The site on bacterial ribonuclease H poses a mixed chemical problem. A helical stretch displays tryptophans among charged side chains, and beside it runs a loop rich in threonine, serine and lysine. A binder has to cover the aromatic rings without leaving the neighboring polar groups short of partners.

The target sequence is: MPELFAYTDGACSGNPGPGGWGALLQAKNGEDVVKERELYGGEADTTNNRMELLAAINALEALDRPSTLTVVTDSAYVKGGITEWMWGWKKRGWKTSTKKPVKNVDLWQRLDAAAQRHQVTWEWVKGHAGHPENERADELARRGMAPFKG

The starting design, a 79-residue minibinder with three helices, is: MKSFKEQMLELWKEFSEVNERYYKGELSEEDAFKETDKILEKMEKVLKENGRESSKDEPDMEQEIMKFGDMHPEYYKRR

Every structure and change in binding described here is computed, and none is measured in the lab. Each design is made from the working design, the best so far, and compared with it.

The first substitution is E62N, in the binder's third helix. E62 lies against target W85 and T96 and hydrogen-bonds to W89 and to S97, including its backbone. Per the model, E62N probably impairs recognition of the target severely. The variant cannot be placed with confidence. Asparagine is shorter and neutral, so it plausibly lacks the reach or charge to hold that network together.

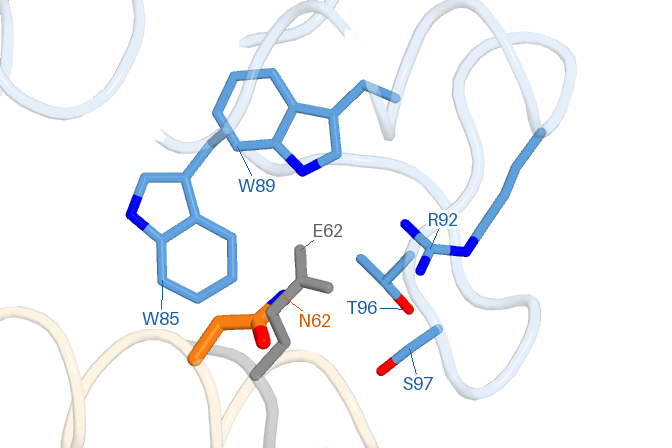
E62N near target W85, W89, T96 and S97, with the old side chain gray, the new one orange and target residues blue. Throughout, dashed lines are the polar contacts of just the one model drawn; the text follows the consensus of the predictions, so the two can differ.

The next design combines F33Y, S54V and E62Q. Binder F33, in the second helix, rests against target W87, K91 and R92, while loop residue S54 has no regular partner. Compared with the working design, the set produces much looser predicted binding. No reliable arrangement emerges. Glutamine keeps the length of E62 without its charge, but the other substitutions could also be responsible.

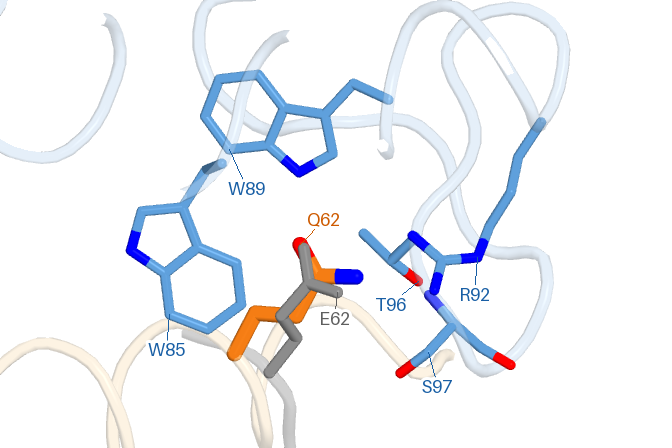
E62Q beside target W85, W89, T96 and S97.

F15A, D60Y and Y76F come together. In the binder, first-helix F15 contacts target E84 and W85, loop residue D60 hydrogen-bonds to target T96 and T98 and lies against K100, and Y76 grazes target A76 and K79. Introduced into the working design, they produce a large computed loss in binding. The complex is too uncertain to read; losing either an aromatic cover or a hydrogen-bonding carboxylate could account for that.

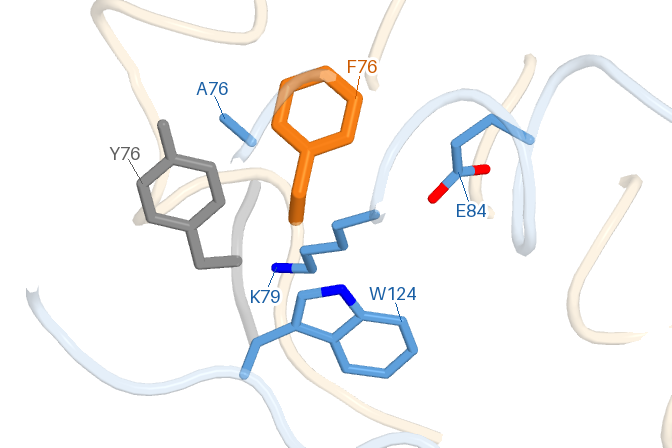
Binder Y76F near target A76, K79, E84 and W124.

Another design carries E58D, D60S and D70R. Binder E58 has no consistent contact, D60 holds the target's two threonines, and third-helix D70 touches target A76. Seemingly, this variant's predicted affinity is far lower than the working design's. Its placement is unresolved. Removing two negative charges and adding a positive one may suit this lysine-rich surface poorly.

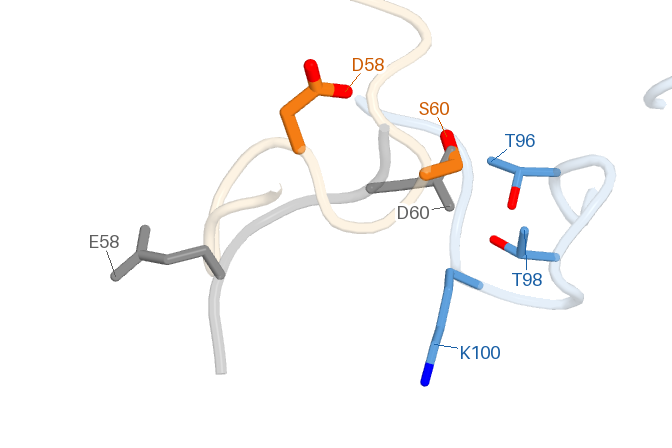
D60S and E58D with target T96, T98 and K100.

Y23R replaces a first-helix tyrosine that leans on target W87. The modelled complex binds more tightly than that of the working design. R23 gives up the ring contact and hydrogen-bonds to the backbone of target T83, probably because its long, flexible side chain can bring a donor to the carbonyl. This becomes the working design.

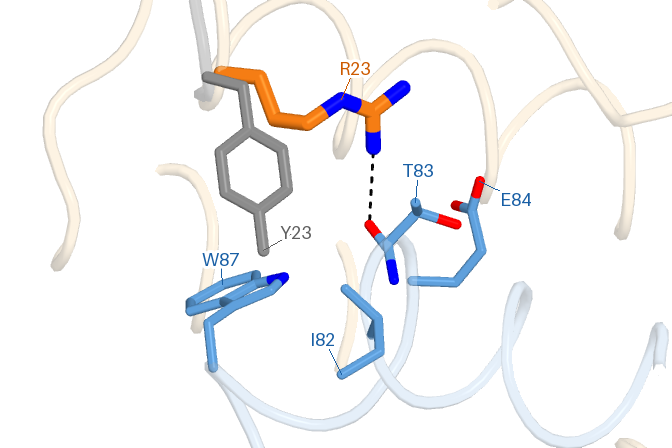
Y23R among target I82, T83, E84 and W87.

R23F puts a ring in place of the arginine bonded to target T83. Per the model, it probably impairs recognition. F23 rests on target W87, as tyrosine did, and binder Y76 gains contact with target K79, but binder E44 loses a hydrogen bond to target S97. The backbone bond appears to be worth more here than another ring against W87.

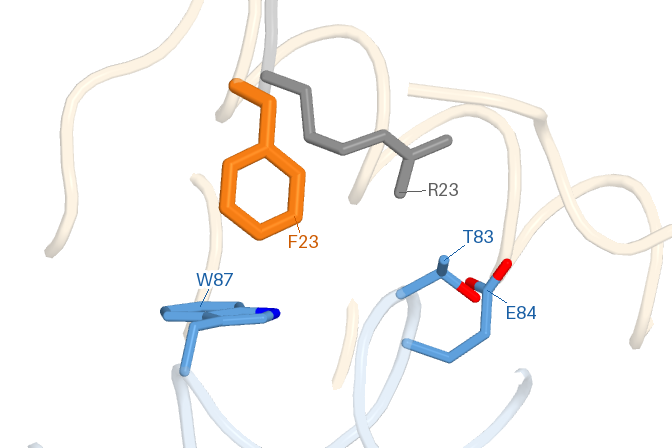
R23F beside target T83, E84 and W87.

Y22W, D37G and Q63T alter one residue in each helix. Binder Y22 contacts target W87, D37 forms a salt bridge with target R92, and Q63 lies along target K103. Together they produce much looser computed binding. W22 still meets W87, but G37 has no partner, T63 only brushes K103, and binder E29 loses its salt bridge to target K91. The two missing bridges are a plausible cause, as is glycine's tendency to destabilize a helix.

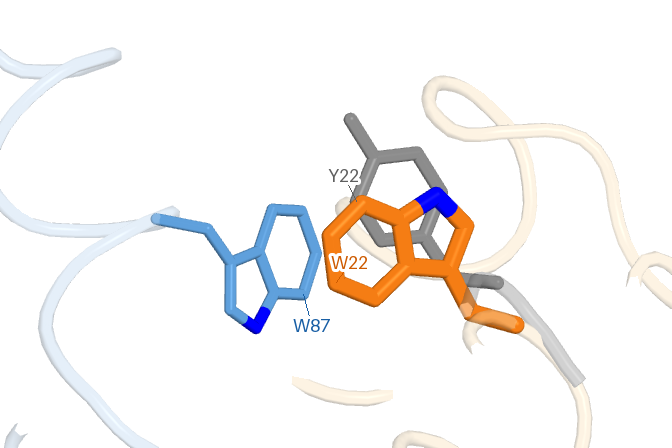
Y22W next to target W87.

N19S is joined by F33Y and E62Q. Binder N19, in the first helix, hydrogen-bonds to target W87 and to both the side chain and backbone of E84; F33 and E62 have their original partners. The combination produces a large predicted loss in binding. The model settles on no dependable complex. Serine may be too short to span E84 and W87, though F33Y and E62Q have already fared badly without it.

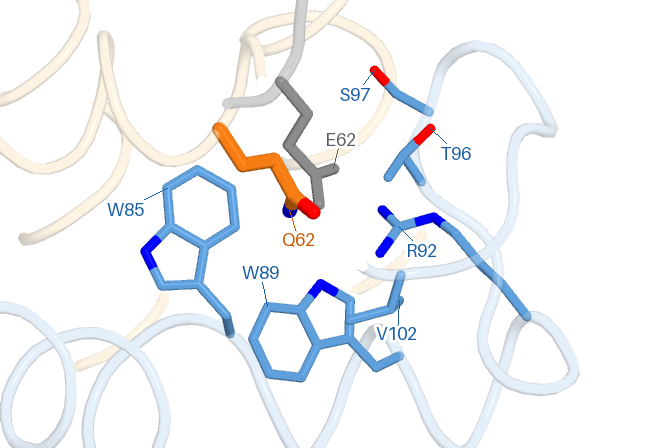
E62Q with target W85, W89, T96, S97 and V102.

In W12I, F15K and P59D, the binder trades two first-helix rings that cover target W85 and a loop proline that skims target K100. The variant's modelled affinity seems lower than the working design's. I12 loses regular contact, K15 lies against W85 and hydrogen-bonds to the backbone of target E84, and D59 meets K100. The new contacts apparently do not repay the lost aromatic cover.

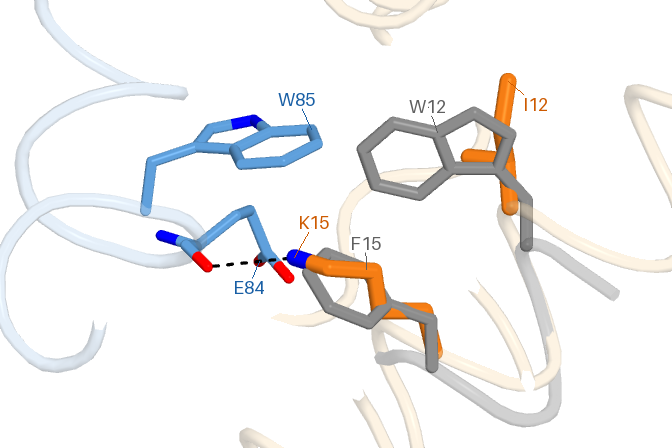
F15K and W12I beside target E84 and W85.

N19Y, E62D and D70Y change the binder residues that respectively link target E84 and W87, bond to W89 and S97, and touch A76. The predicted complex binds far less tightly than the working design's. Its geometry is uncertain. Aspartate keeps the charge at 62 with less reach, and either tyrosine might crowd the interface, but these effects cannot be separated.

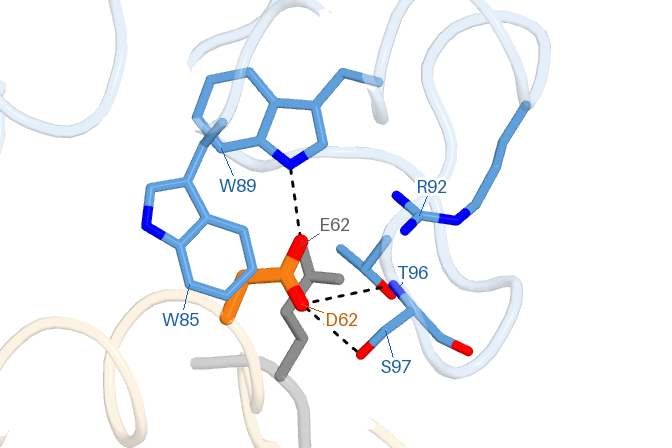
E62D near target W85, W89, T96 and S97.

S16R, E35L and E44I follow. In the working design, first-helix S16 only grazes target E84; in the second helix, E35 has no partner and E44 hydrogen-bonds to target S97. Per the model, the set probably enhances recognition. R16 lies against E84 and forms a salt bridge with it, L35 stays off the target, and I44 brushes S97 and T98. Binder N19 loses its hydrogen bonds to E84, and binder E62 loses one to S97. The new charge pair is a likely contributor, although it is not tested alone. All three substitutions pass into the working design.

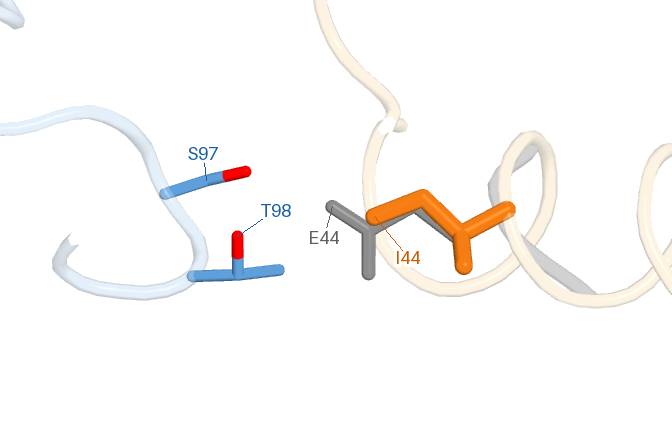
E44I beside target S97 and T98.

The next design has N19Q, L35D and E62Q. Binder N19 now touches target E84 and bonds to W87, L35 makes no contact, and E62 bonds to target W89 while lying against W85 and T96. The result is much looser predicted binding. No trustworthy placement is found. E62Q is the common thread with two earlier losses, which makes the missing charge a suspect.

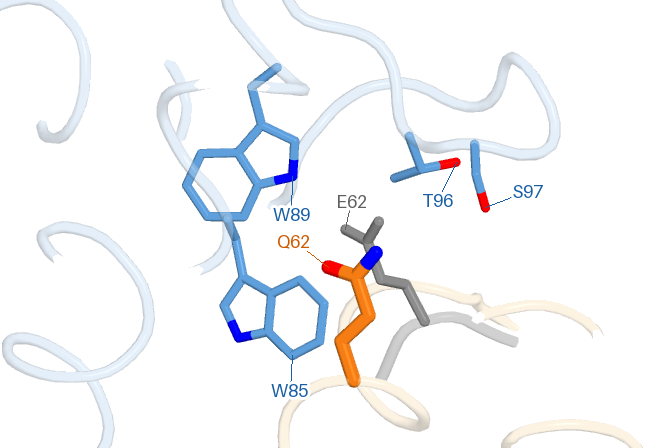
E62Q among target W85, W89, T96 and S97.

F15V, Y22F and E62D change binder contacts with target W85, W87 and W89, respectively. Introduced into the working design, they produce a large computed loss in binding. The model cannot position this variant reliably. Each substitution removes atoms beside a tryptophan, so poorer coverage and shorter reach are both possible explanations.

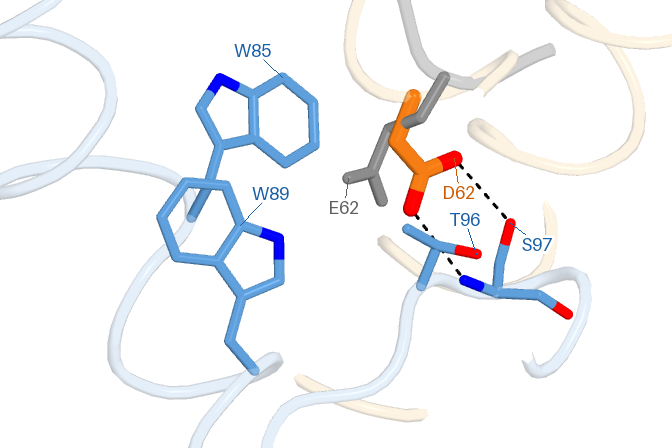
E62D with target W85, W89, T96 and S97.

D60Q alone replaces the loop aspartate that bonds to target T96 and T98 and contacts K100. Seemingly, its predicted affinity is far lower. The binder shifts, leaving Q60 in faint contact with target N49 and K103. Binder N19 and R23 gain polar links to target E84, but binder E62 loses target W89 and T96, and binder Q63 loses K103. A short carboxylate at 60 probably fixes the binder against the threonine loop and keeps E62 in position.

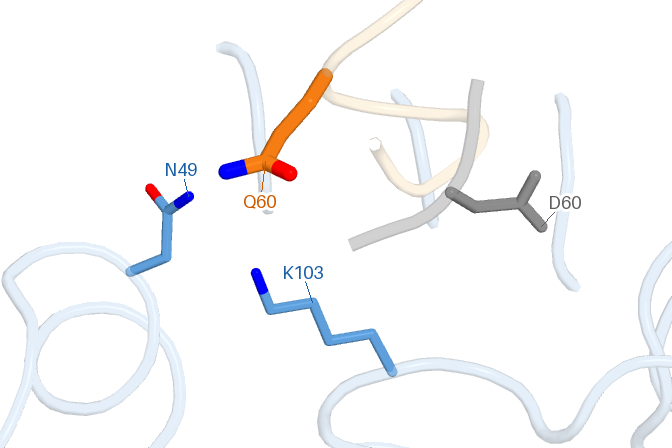
D60Q near target N49 and K103, with the old binder laid onto the new pose.

R23I exchanges the arginine bonded to the backbone of target T83 for a branched hydrocarbon. The modelled complex binds far less tightly than the working design's. I23 hardly reaches T83. Binder M66 gains contact with target Y77, while binder R16 no longer lies against E84, nor binder E29 against W87. Isoleucine offers neither arginine's hydrogen bond nor the ring contact of tyrosine or phenylalanine, which may explain the size of the loss.

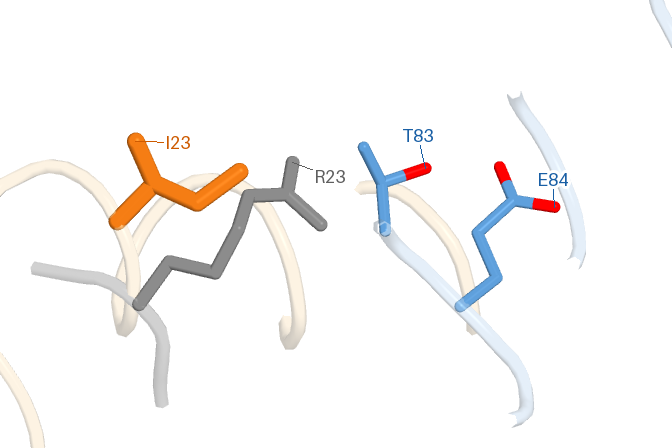
R23I beside target T83 and E84.

E58K reverses the charge of a binder loop residue that just brushes target K103. Per the model, it probably enhances recognition. K58 has no regular partner, but the binder shifts: its I44 settles against target T98 and its M66 against Y77, while its R16 and D60 lose close packing with E84 and T96, respectively. The contacts do not clearly explain the gain, which may be indirect. E58K joins the working design.

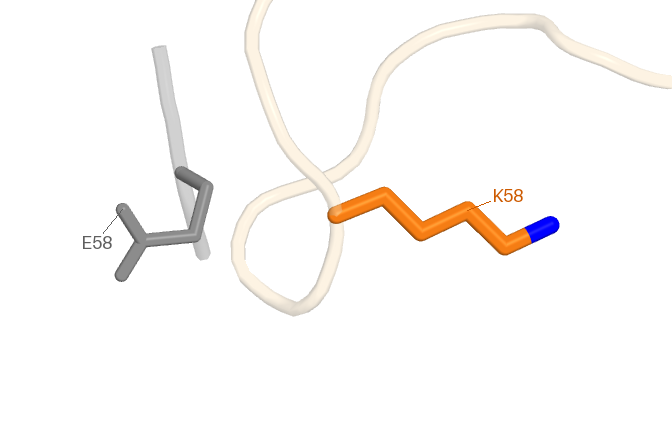
E58K, with the old binder laid onto the new pose and no target residue close enough to draw.

F33S shrinks the second-helix residue that spans target W87, K91 and R92. Compared with the working design, it produces looser predicted binding. S33 still touches W87 and K91 but not R92, and binder E29 loses its salt bridge to K91. The phenyl ring probably covers the tryptophan while steadying the long basic side chains beside it.

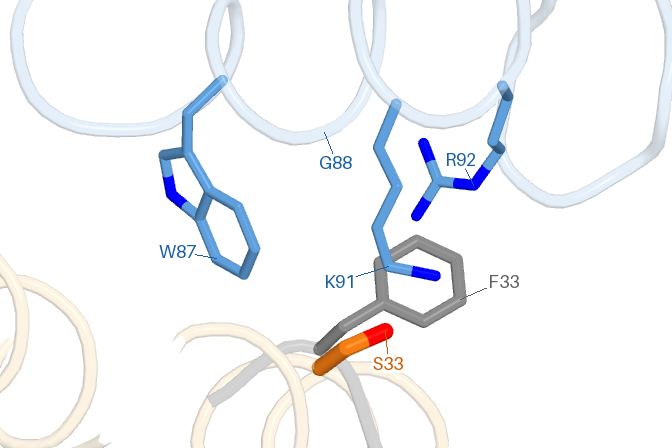
F33S among target W87, G88, K91 and R92.

The best design overall carries S16R, Y23R, E35L, E44I and E58K. It is predicted to bind far better than the start, and its interface is modelled with confidence. Its sequence is: MKSFKEQMLELWKEFREVNERYRKGELSEEDAFKLTDKILEKMIKVLKENGRESSKDKPDMEQEIMKFGDMHPEYYKRR

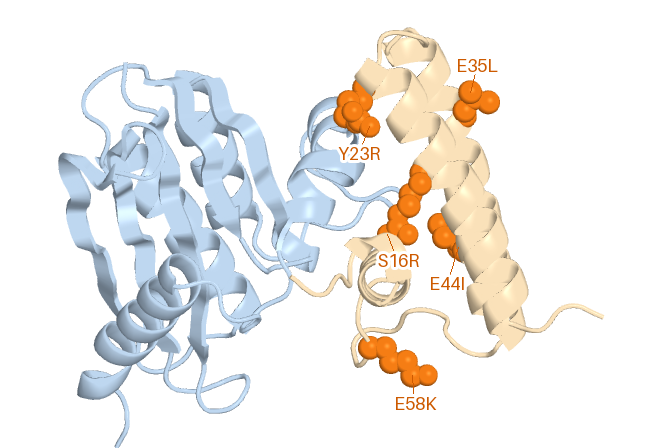
The final complex, with the target pale blue, the binder pale orange and side chains that differ from the start as orange spheres.

The predictions favor a binder that covers the target's tryptophans and pairs the polar groups around them. Binder W12, F15, L40, I65 and M66 surround target W85, while Y22, A32, F33 and T36 cover W87, which also hydrogen-bonds to binder N19. A bulky ring is preferred to serine at 33. At the rim, binder R16, E29 and D37 complement target E84, K91 and R92, though their individual worth is untested. Arginine is the best residue tried at binder position 23, even though its bond to target T83 is not a steady feature of the final model. Lysine is favored over glutamate at 58 without contacting the target.

The two binder carboxylates facing the target's loop appear especially sensitive: D60 bonds to T96 and T98, and E62 to W89 and S97. Every design altering either is predicted to be far worse, with D60Q and E62N each sufficient alone. The predictions favor keeping both at their present length and charge, and avoiding a nonpolar residue at 23 or thinner aromatic cover over target W85 and W87.